# A minibinder for 50S ribosomal protein L29

Target, 50S ribosomal protein L29 from Nitrososphaerota: MKKINKLQKQLESVKTELGRLLQFRETSALKKFKRQLEGEKSNILSEIKKSTQTKAEKEKQRQQKRTVANRNRSSKNKRVWNYVKSIQKNYYPKKPLKEIRTSLRKHRQGLDNDVSDVAWRNPSP

Starting binder, 65 residues: PSRRELRAQAREMGEAFVQAADRAKKTGKSVDPYLRIADEFAKDYPGFESIFRRAMRRMRRIGAA

Modelled complex:
């Protein structure tokens, strides 16, 4: 059971008990009890507010992290293909982009020595 | 309201004291303010004193746990 659900049940209990106090003669003791219960009610409402805000802040943070991760992945992929296009234009204008991309992966794995390190490291803008 | 109805209401008030003591303990607060108030109720309603004294015993037990 979530903490908020427990707090809501406690709040309803306090409200019910405050309503019961209206049945009794107004004495000093009754006023003291009412004041204590009203204080407790205020504390419970504050706890609910804090818990709700913390949950909302955590969910907002998760969504922000997901959005940033997606943008970074998309941006990285775009940079790779722009680099592949630059290599094609400058060094291998007749080779399909897919073959150049495959060679780049093999070069990073140490499996393709046909492309100079200069072309792979620092593409033209 | 009949005396039977008033007795039932006094029992409900006793439960309210016990619930208040339980909530105070769970939040790290003293049960003593509620014990003092329950004592005043026992004095204010002598026909229902046993109900409030019983609630006070339960409240002391909660505070001692």
């Amino acid at each position: 059971m979530k903490k908020i659900n427990k707090l809501q049940k406690q709040l309803e209990s306090v409200k019910t008990e405050l309503g019961r106090l209206l049945q009794f003669r107004e004495t000093s003791a009754l006023k003291k009890f009412k004041r204590q219960l009203e204080g407790e009610k205020s504390n419970i409402l504050s706890e609910i507010k804090k818990s709700t805000q913390t949950k909302a802040e955590k969910e907002k943070q998760r969504q922000q992290k997901r959005t940033v991760a997606n943008r970074n992945r998309s941006s990285k992929n775009k940079r790779v293909w722009n680099y592949v296009k630059s290599i094609q234009k400058n060094y291998y204008p007749k080779k399909p982009l897919k073959e150049i991309r495959t060679s780049l992966r093999k070069h990073r794995q140490g499996l393709d020595n046909d492309v100079s390190d200069v072309a792979w490291r620092n593409p033209s803008p | 309201p009949s005396r039977r109805e008033l007795r039932a209401q006094a029992r409900e008030m006793g439960e309210a004291f016990v619930q208040a003591a339980d909530r105070a303990k769970k939040t790290g607060k003293s049960v003593d303010p509620y014990l003092r108030i329950a004592d005043e109720f026992a004095k204010d309603y002598p026909g229902f004193e046993s109900i409030f004294r019983r609630a006070m015993r339960r409240m002391r037990r909660i505070g001692a746990a």

The target site is mostly helical. Leu21, Ala29, Leu30 and Phe33 form a hydrophobic patch with Phe24, which sits in a loop alongside Arg25 and Thr27. A more polar stretch includes Gln10, Ser13, Glu17 and Glu40. The binder faces this surface with helices 1 and 2.

All structures and binding changes here are computed, and none was measured in the lab. Each variant mutates the incumbent, the best binder so far, and is compared with it.

## Helix 1 across the site

Q: Is binding predicted to be tighter or looser after p.Met13Tyr?

A: Looser. Binder Met13 rests against target Leu21, Phe24 and Phe33, whereas the tyrosine variant cannot be placed reliably. A rigid ring with a polar tip may fit poorly where a flexible, nonpolar chain lies. Met13 stays.

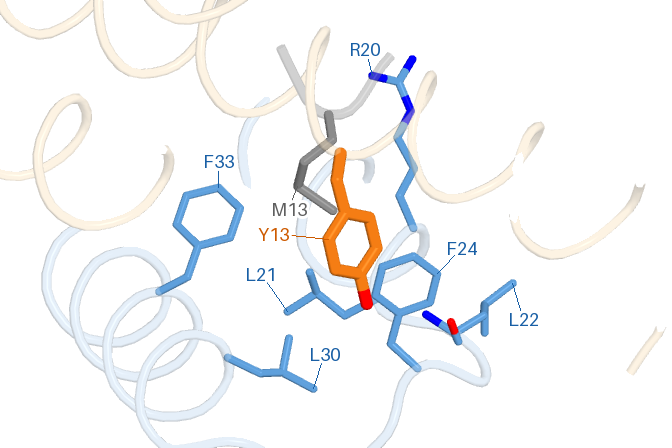
The p.Met13Tyr site, with the old side chain gray, the new one orange, and target residues including Leu21, Phe24 and Phe33 blue. In every panel, a dashed line is a polar contact in that particular model; the text goes by what most predictions agree on, which may be fewer bonds.

Q: Is p.Arg23Gln expected to make the binder stick better?

A: No, predicted binding worsens. Binder Arg23 hydrogen-bonds to target Ser13, touches Val14 and forms a salt bridge with target Glu40. Glutamine is shorter and neutral, so it probably cannot do the same, though the variant's pose is too uncertain to tell. Arg23 stays.

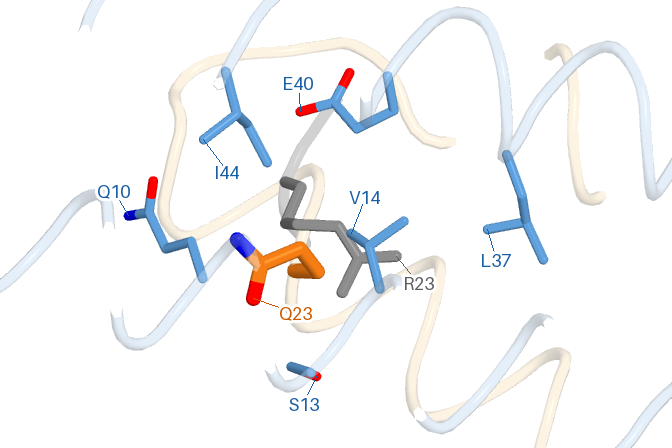
Binder p.Arg23Gln with target Ser13, Val14 and Glu40.

Q: Is modelled binding enhanced by p.Met13Lys?

A: No, it is diminished. No dependable bound structure emerges. Lysine is flexible like methionine, but would bring a charge among target Leu21, Phe24 and Phe33, where shedding water is likely costly. The incumbent stands.

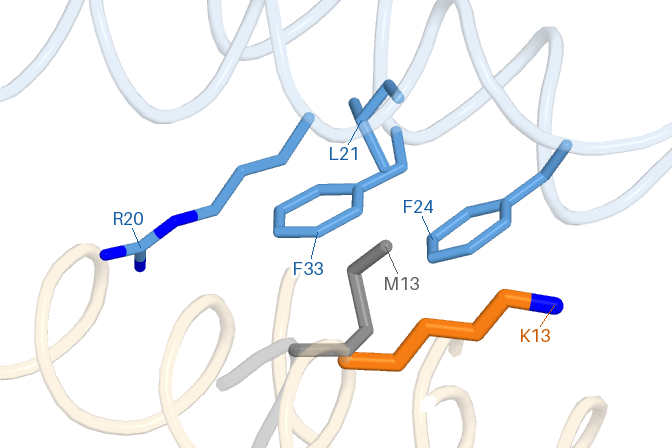
Binder p.Met13Lys with target Arg20, Leu21, Phe24 and Phe33.

## Helix 2 beside the target loop

Q: Does p.Asp44Ser cost any predicted binding?

A: No, it roughly holds. Binder Asp44 only grazes target Arg25, Thr27 and Ala29, and serine makes no lasting contact, so there seems little to lose. Elsewhere, binder Tyr34 gains target Leu37 while binder Glu40 leaves target Ala29. The mutation is not kept.

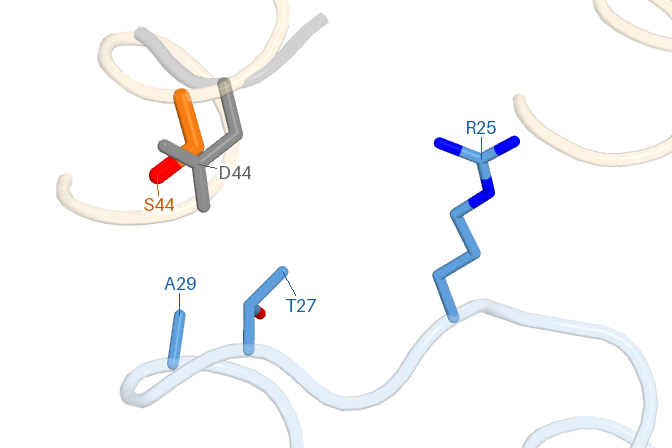
Binder p.Asp44Ser with target Arg25, Thr27 and Ala29.

Q: Does p.Asp44Glu make the modelled association less stable?

A: No, stability is about the same. The longer glutamate reaches far enough to hydrogen-bond to target Thr27 and the backbone of Ala29. Such bonds may merely replace bonds to water, which would explain the lack of a gain. Asp44 stays.

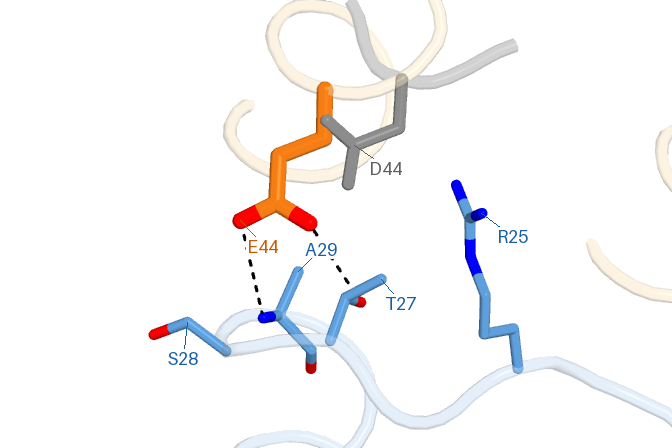
Binder p.Asp44Glu with target Arg25, Thr27, Ser28 and Ala29.

## The polar stretch

Q: Tighter or looser predicted binding after p.Gln19Leu?

A: Neither, really. On helix 1, binder Gln19 hydrogen-bonds to target Ser13, and leucine trades that bond for packing against target Glu17. Either the trade is even or neither contact matters much. The starting design remains the incumbent.

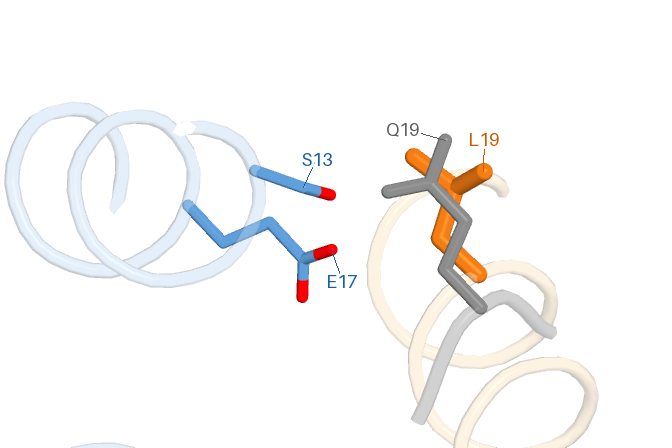
Binder p.Gln19Leu with target Ser13 and Glu17.

Q: Does p.Thr27Asn make the binder stick better in the prediction?

A: Yes, predicted binding improves. Binder Thr27, on helix 1, has no persistent partner, but asparagine hydrogen-bonds to target Gln10. Its amide extends farther than threonine's hydroxyl and plausibly secures this end of the helix. This variant becomes the incumbent.

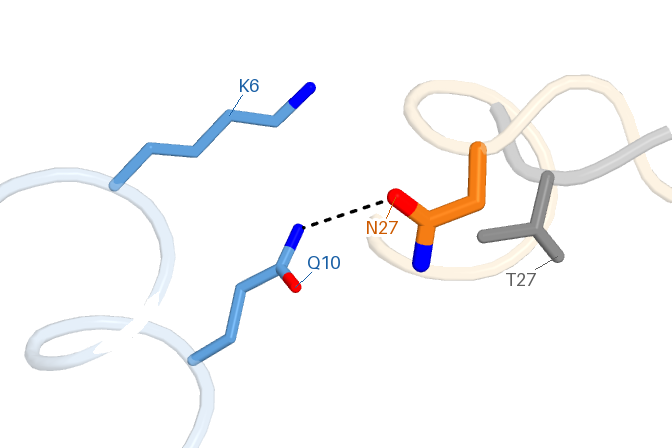
Binder p.Thr27Asn with target Lys6 and Gln10.

Q: Is computed binding enhanced by p.Tyr34His?

A: No, it is diminished. From helix 2, binder Tyr34 lies against target Phe33 and Gln36 and hydrogen-bonds to target Glu40. Histidine bonds to Gln36 instead, and binder Ile37 also picks up that residue. This apparently fails to compensate for a smaller ring that misses Phe33 and Glu40. Tyr34 stays.

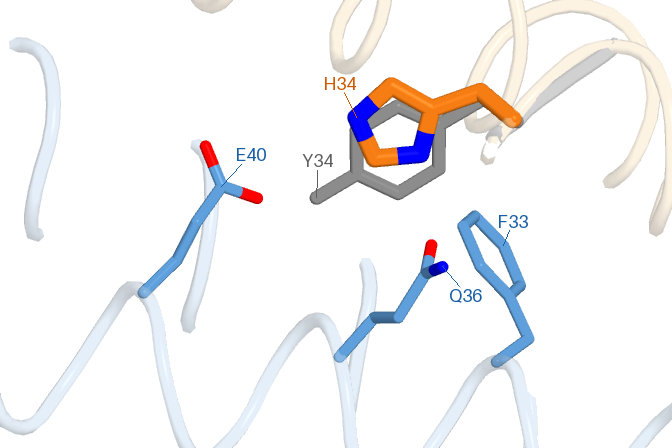
Binder p.Tyr34His with target Phe33, Gln36 and Glu40.

Q: Does p.Arg23His cost anything in predicted binding?

A: Yes, a great deal. In the incumbent, binder Arg23 forms salt bridges with target Glu17 and Glu40, hydrogen-bonds to Ser13 and touches Gln10 and Val14. The histidine variant has no trustworthy placement. Like glutamine, histidine lacks arginine's reach and dependable positive charge, suggesting that these matter here. Arg23 stays.

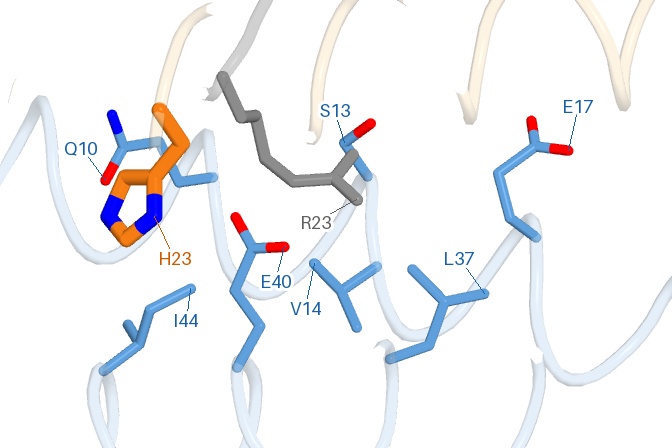
Binder p.Arg23His with target Gln10, Ser13, Val14, Glu17 and Glu40.

## Around target Phe24 and Phe33

Q: Does p.Gln9Glu make the computed association less stable?

A: No, it becomes more stable. Both side chains lean on target Phe24 from helix 1. New contacts appear elsewhere, as binder Glu12, Tyr34 and Ile37 meet target Phe24, Leu37 and Gln36, respectively. A negative charge may suit this basic target, whose Arg25 is nearby, although Glu9 shows no salt bridge. Glu9 is carried forward.

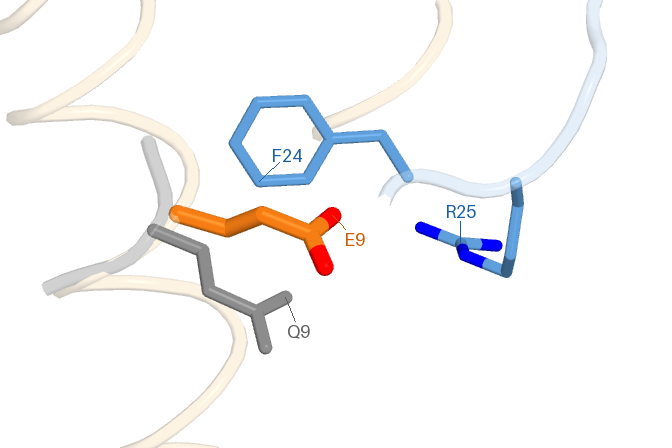
Binder p.Gln9Glu with target Phe24 and Arg25, the old binder superimposed on the new pose.

Q: Is modelled binding tighter or looser after p.Ala16Leu?

A: Tighter. Binder Ala16, in the middle of helix 1, touches only target Phe33 in the incumbent. Leucine keeps that contact and extends to target Glu17 and Arg20, probably filling space that a methyl group leaves empty. Leu16 joins the incumbent.

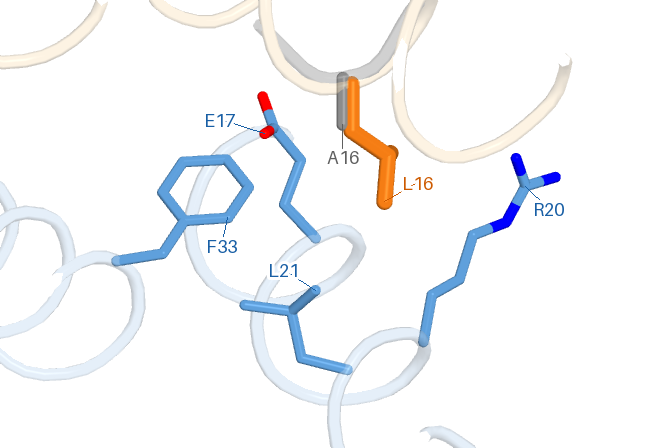
Binder p.Ala16Leu with target Glu17, Arg20, Leu21 and Phe33.

Q: Is the binder expected to stick better with p.Glu9Asp?

A: No, predicted binding stays roughly where it is. Binder Glu9 now only brushes target Phe24, while aspartate settles against it. The shared charge may count for more than side-chain length. Glu9 stays.

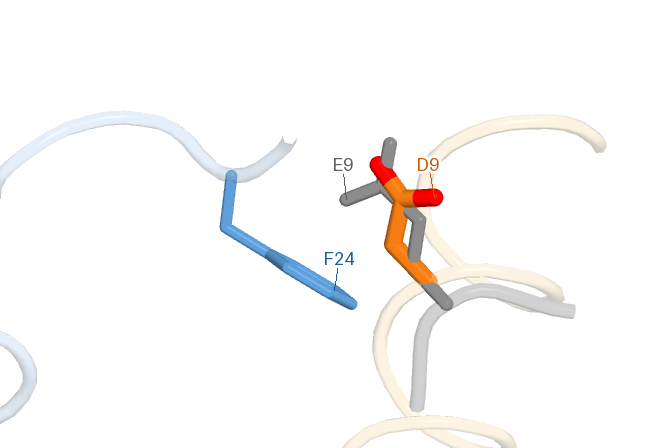
Binder p.Glu9Asp with target Phe24.

Q: Is predicted binding enhanced by p.Met13Ile?

A: Yes, it is enhanced. Binder Met13 touches target Leu21, Phe24 and Phe33, yet isoleucine keeps only Phe24, so the contacts do not explain the gain. Unlike tyrosine and lysine, isoleucine is compact and wholly nonpolar, and it may lose less freedom on binding than methionine does. Ile13 is carried forward.

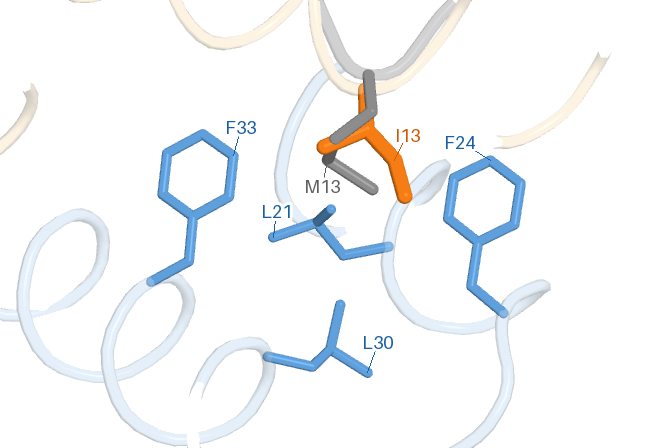
Binder p.Met13Ile with target Leu21, Phe24, Leu30 and Phe33.

Q: With binder Ile13 in place, does p.Glu9Asp cost any computed binding?

A: No, it holds. Either acid contacts target Phe24, again suggesting that length is secondary. A distant backbone hydrogen bond between binder Lys26 and target Lys6 disappears without evident penalty. The incumbent stands.

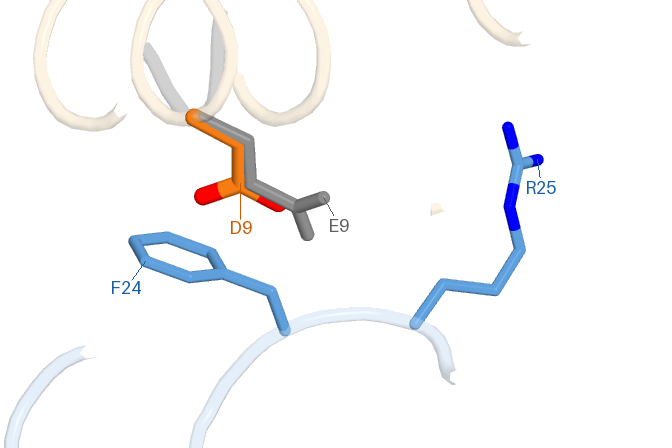
Binder p.Glu9Asp with target Phe24 and Arg25.

Q: Does p.Phe17Leu make the predicted association less stable?

A: No, stability is about the same. Leucine meets target Phe33 from helix 1, as binder Phe17 does, so an aromatic ring seems optional. Binder Gln19 gains hydrogen bonds to target Ser13 and Glu17, while binder Lys26 and Tyr34 lose target Lys6 and Leu37, respectively. Phe17 stays.

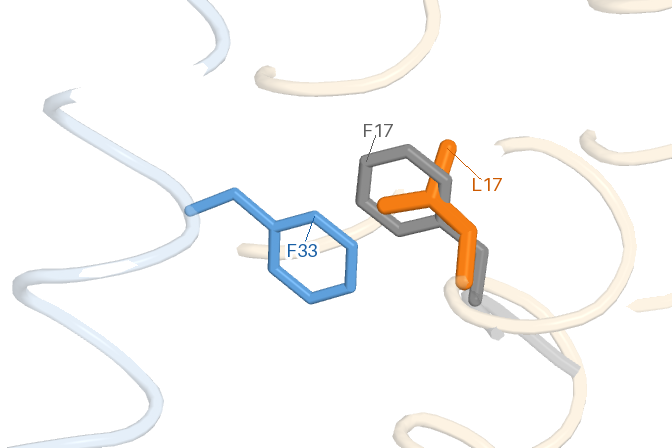
Binder p.Phe17Leu with target Phe33.

Q: Tighter or looser computed binding after p.Leu16Ala?

A: Far looser. Binder Leu16 now spans target Glu17, Leu21 and Phe33, and alanine retains only Phe33. Binder Glu12 also loses its salt bridge to target Arg20, and binder Asp44 its hold on target Thr27. Binder Ile13 gains Phe33 but, unlike the earlier methionine, does not reach Leu21, which may make leucine's bulk especially valuable. Leu16 stays.

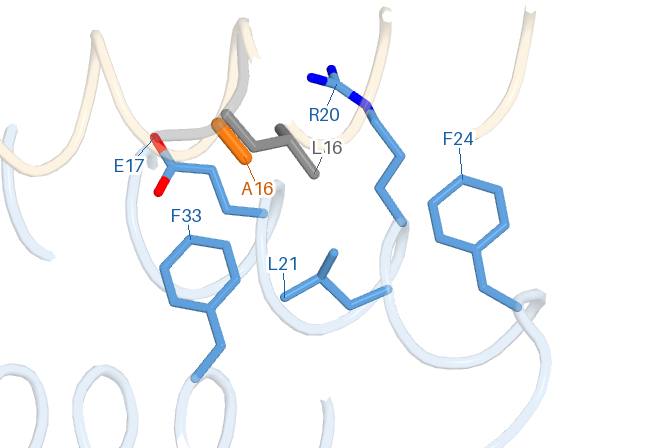
Binder p.Leu16Ala with target Glu17, Arg20, Leu21, Phe24 and Phe33.

Q: Is p.Phe17Val predicted to make the binder stick better?

A: No, modelled binding is roughly unchanged. Even the small valine reaches target Phe33. Surrounding contacts shift as they do with Leu17, and binder Leu16 also slips off target Leu21. A modest nonpolar side chain appears sufficient here. The incumbent stands.

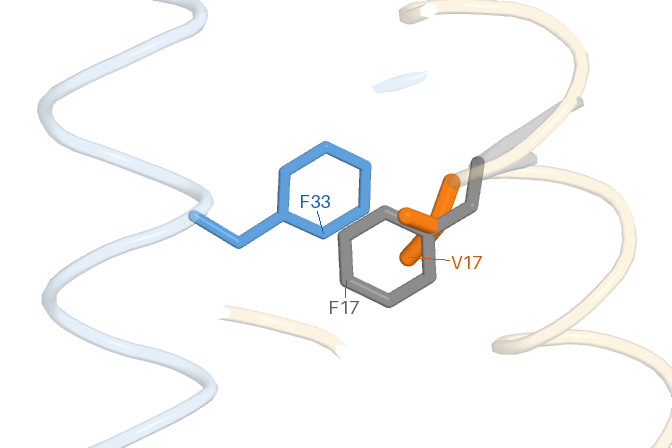
Binder p.Phe17Val with target Phe33.

## The whole interface

The best design carries p.Gln9Glu/p.Met13Ile/p.Ala16Leu/p.Thr27Asn and is predicted to bind far better than the starting design.

Its sequence: PSRRELRAEAREIGELFVQAADRAKKNGKSVDPYLRIADEFAKDYPGFESIFRRAMRRMRRIGAA

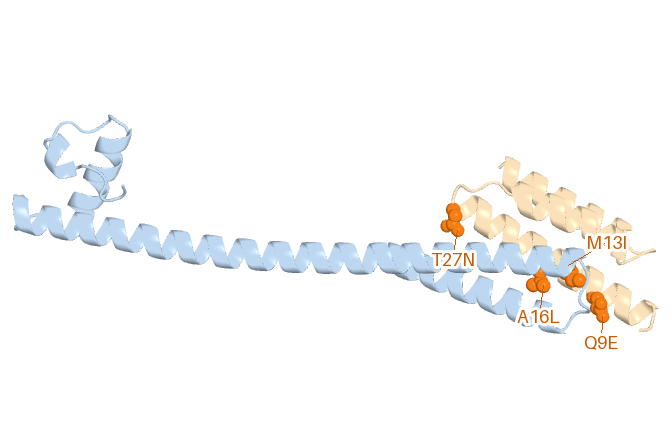
The final complex, with the target pale blue, the binder pale orange, and side chains that differ from the start as orange spheres.

At the target's hydrophobic patch, the predictions favor branched nonpolar side chains: binder Leu16 reaching target Leu21 and Phe33, and binder Ile13 against target Phe24. Binder Ile37 and Phe41 also cover target Phe33, though no variant tests them. At the rim beside target Phe24, binder position 9 does best with an acid of either length.

Along the polar stretch, the predictions favor reach and matching chemistry. Binder Arg23 bridges target Glu17 and Glu40, binder Tyr34 links target Phe33 and Glu40, and binder Asn27 offers an amide to target Gln10. Binder positions 17, 19 and 44 tolerate the substitutions tried, without gaining from them.

The binder residues to avoid, by these predictions, are tyrosine or lysine at 13, alanine at 16, glutamine or histidine at 23, and histidine at 34.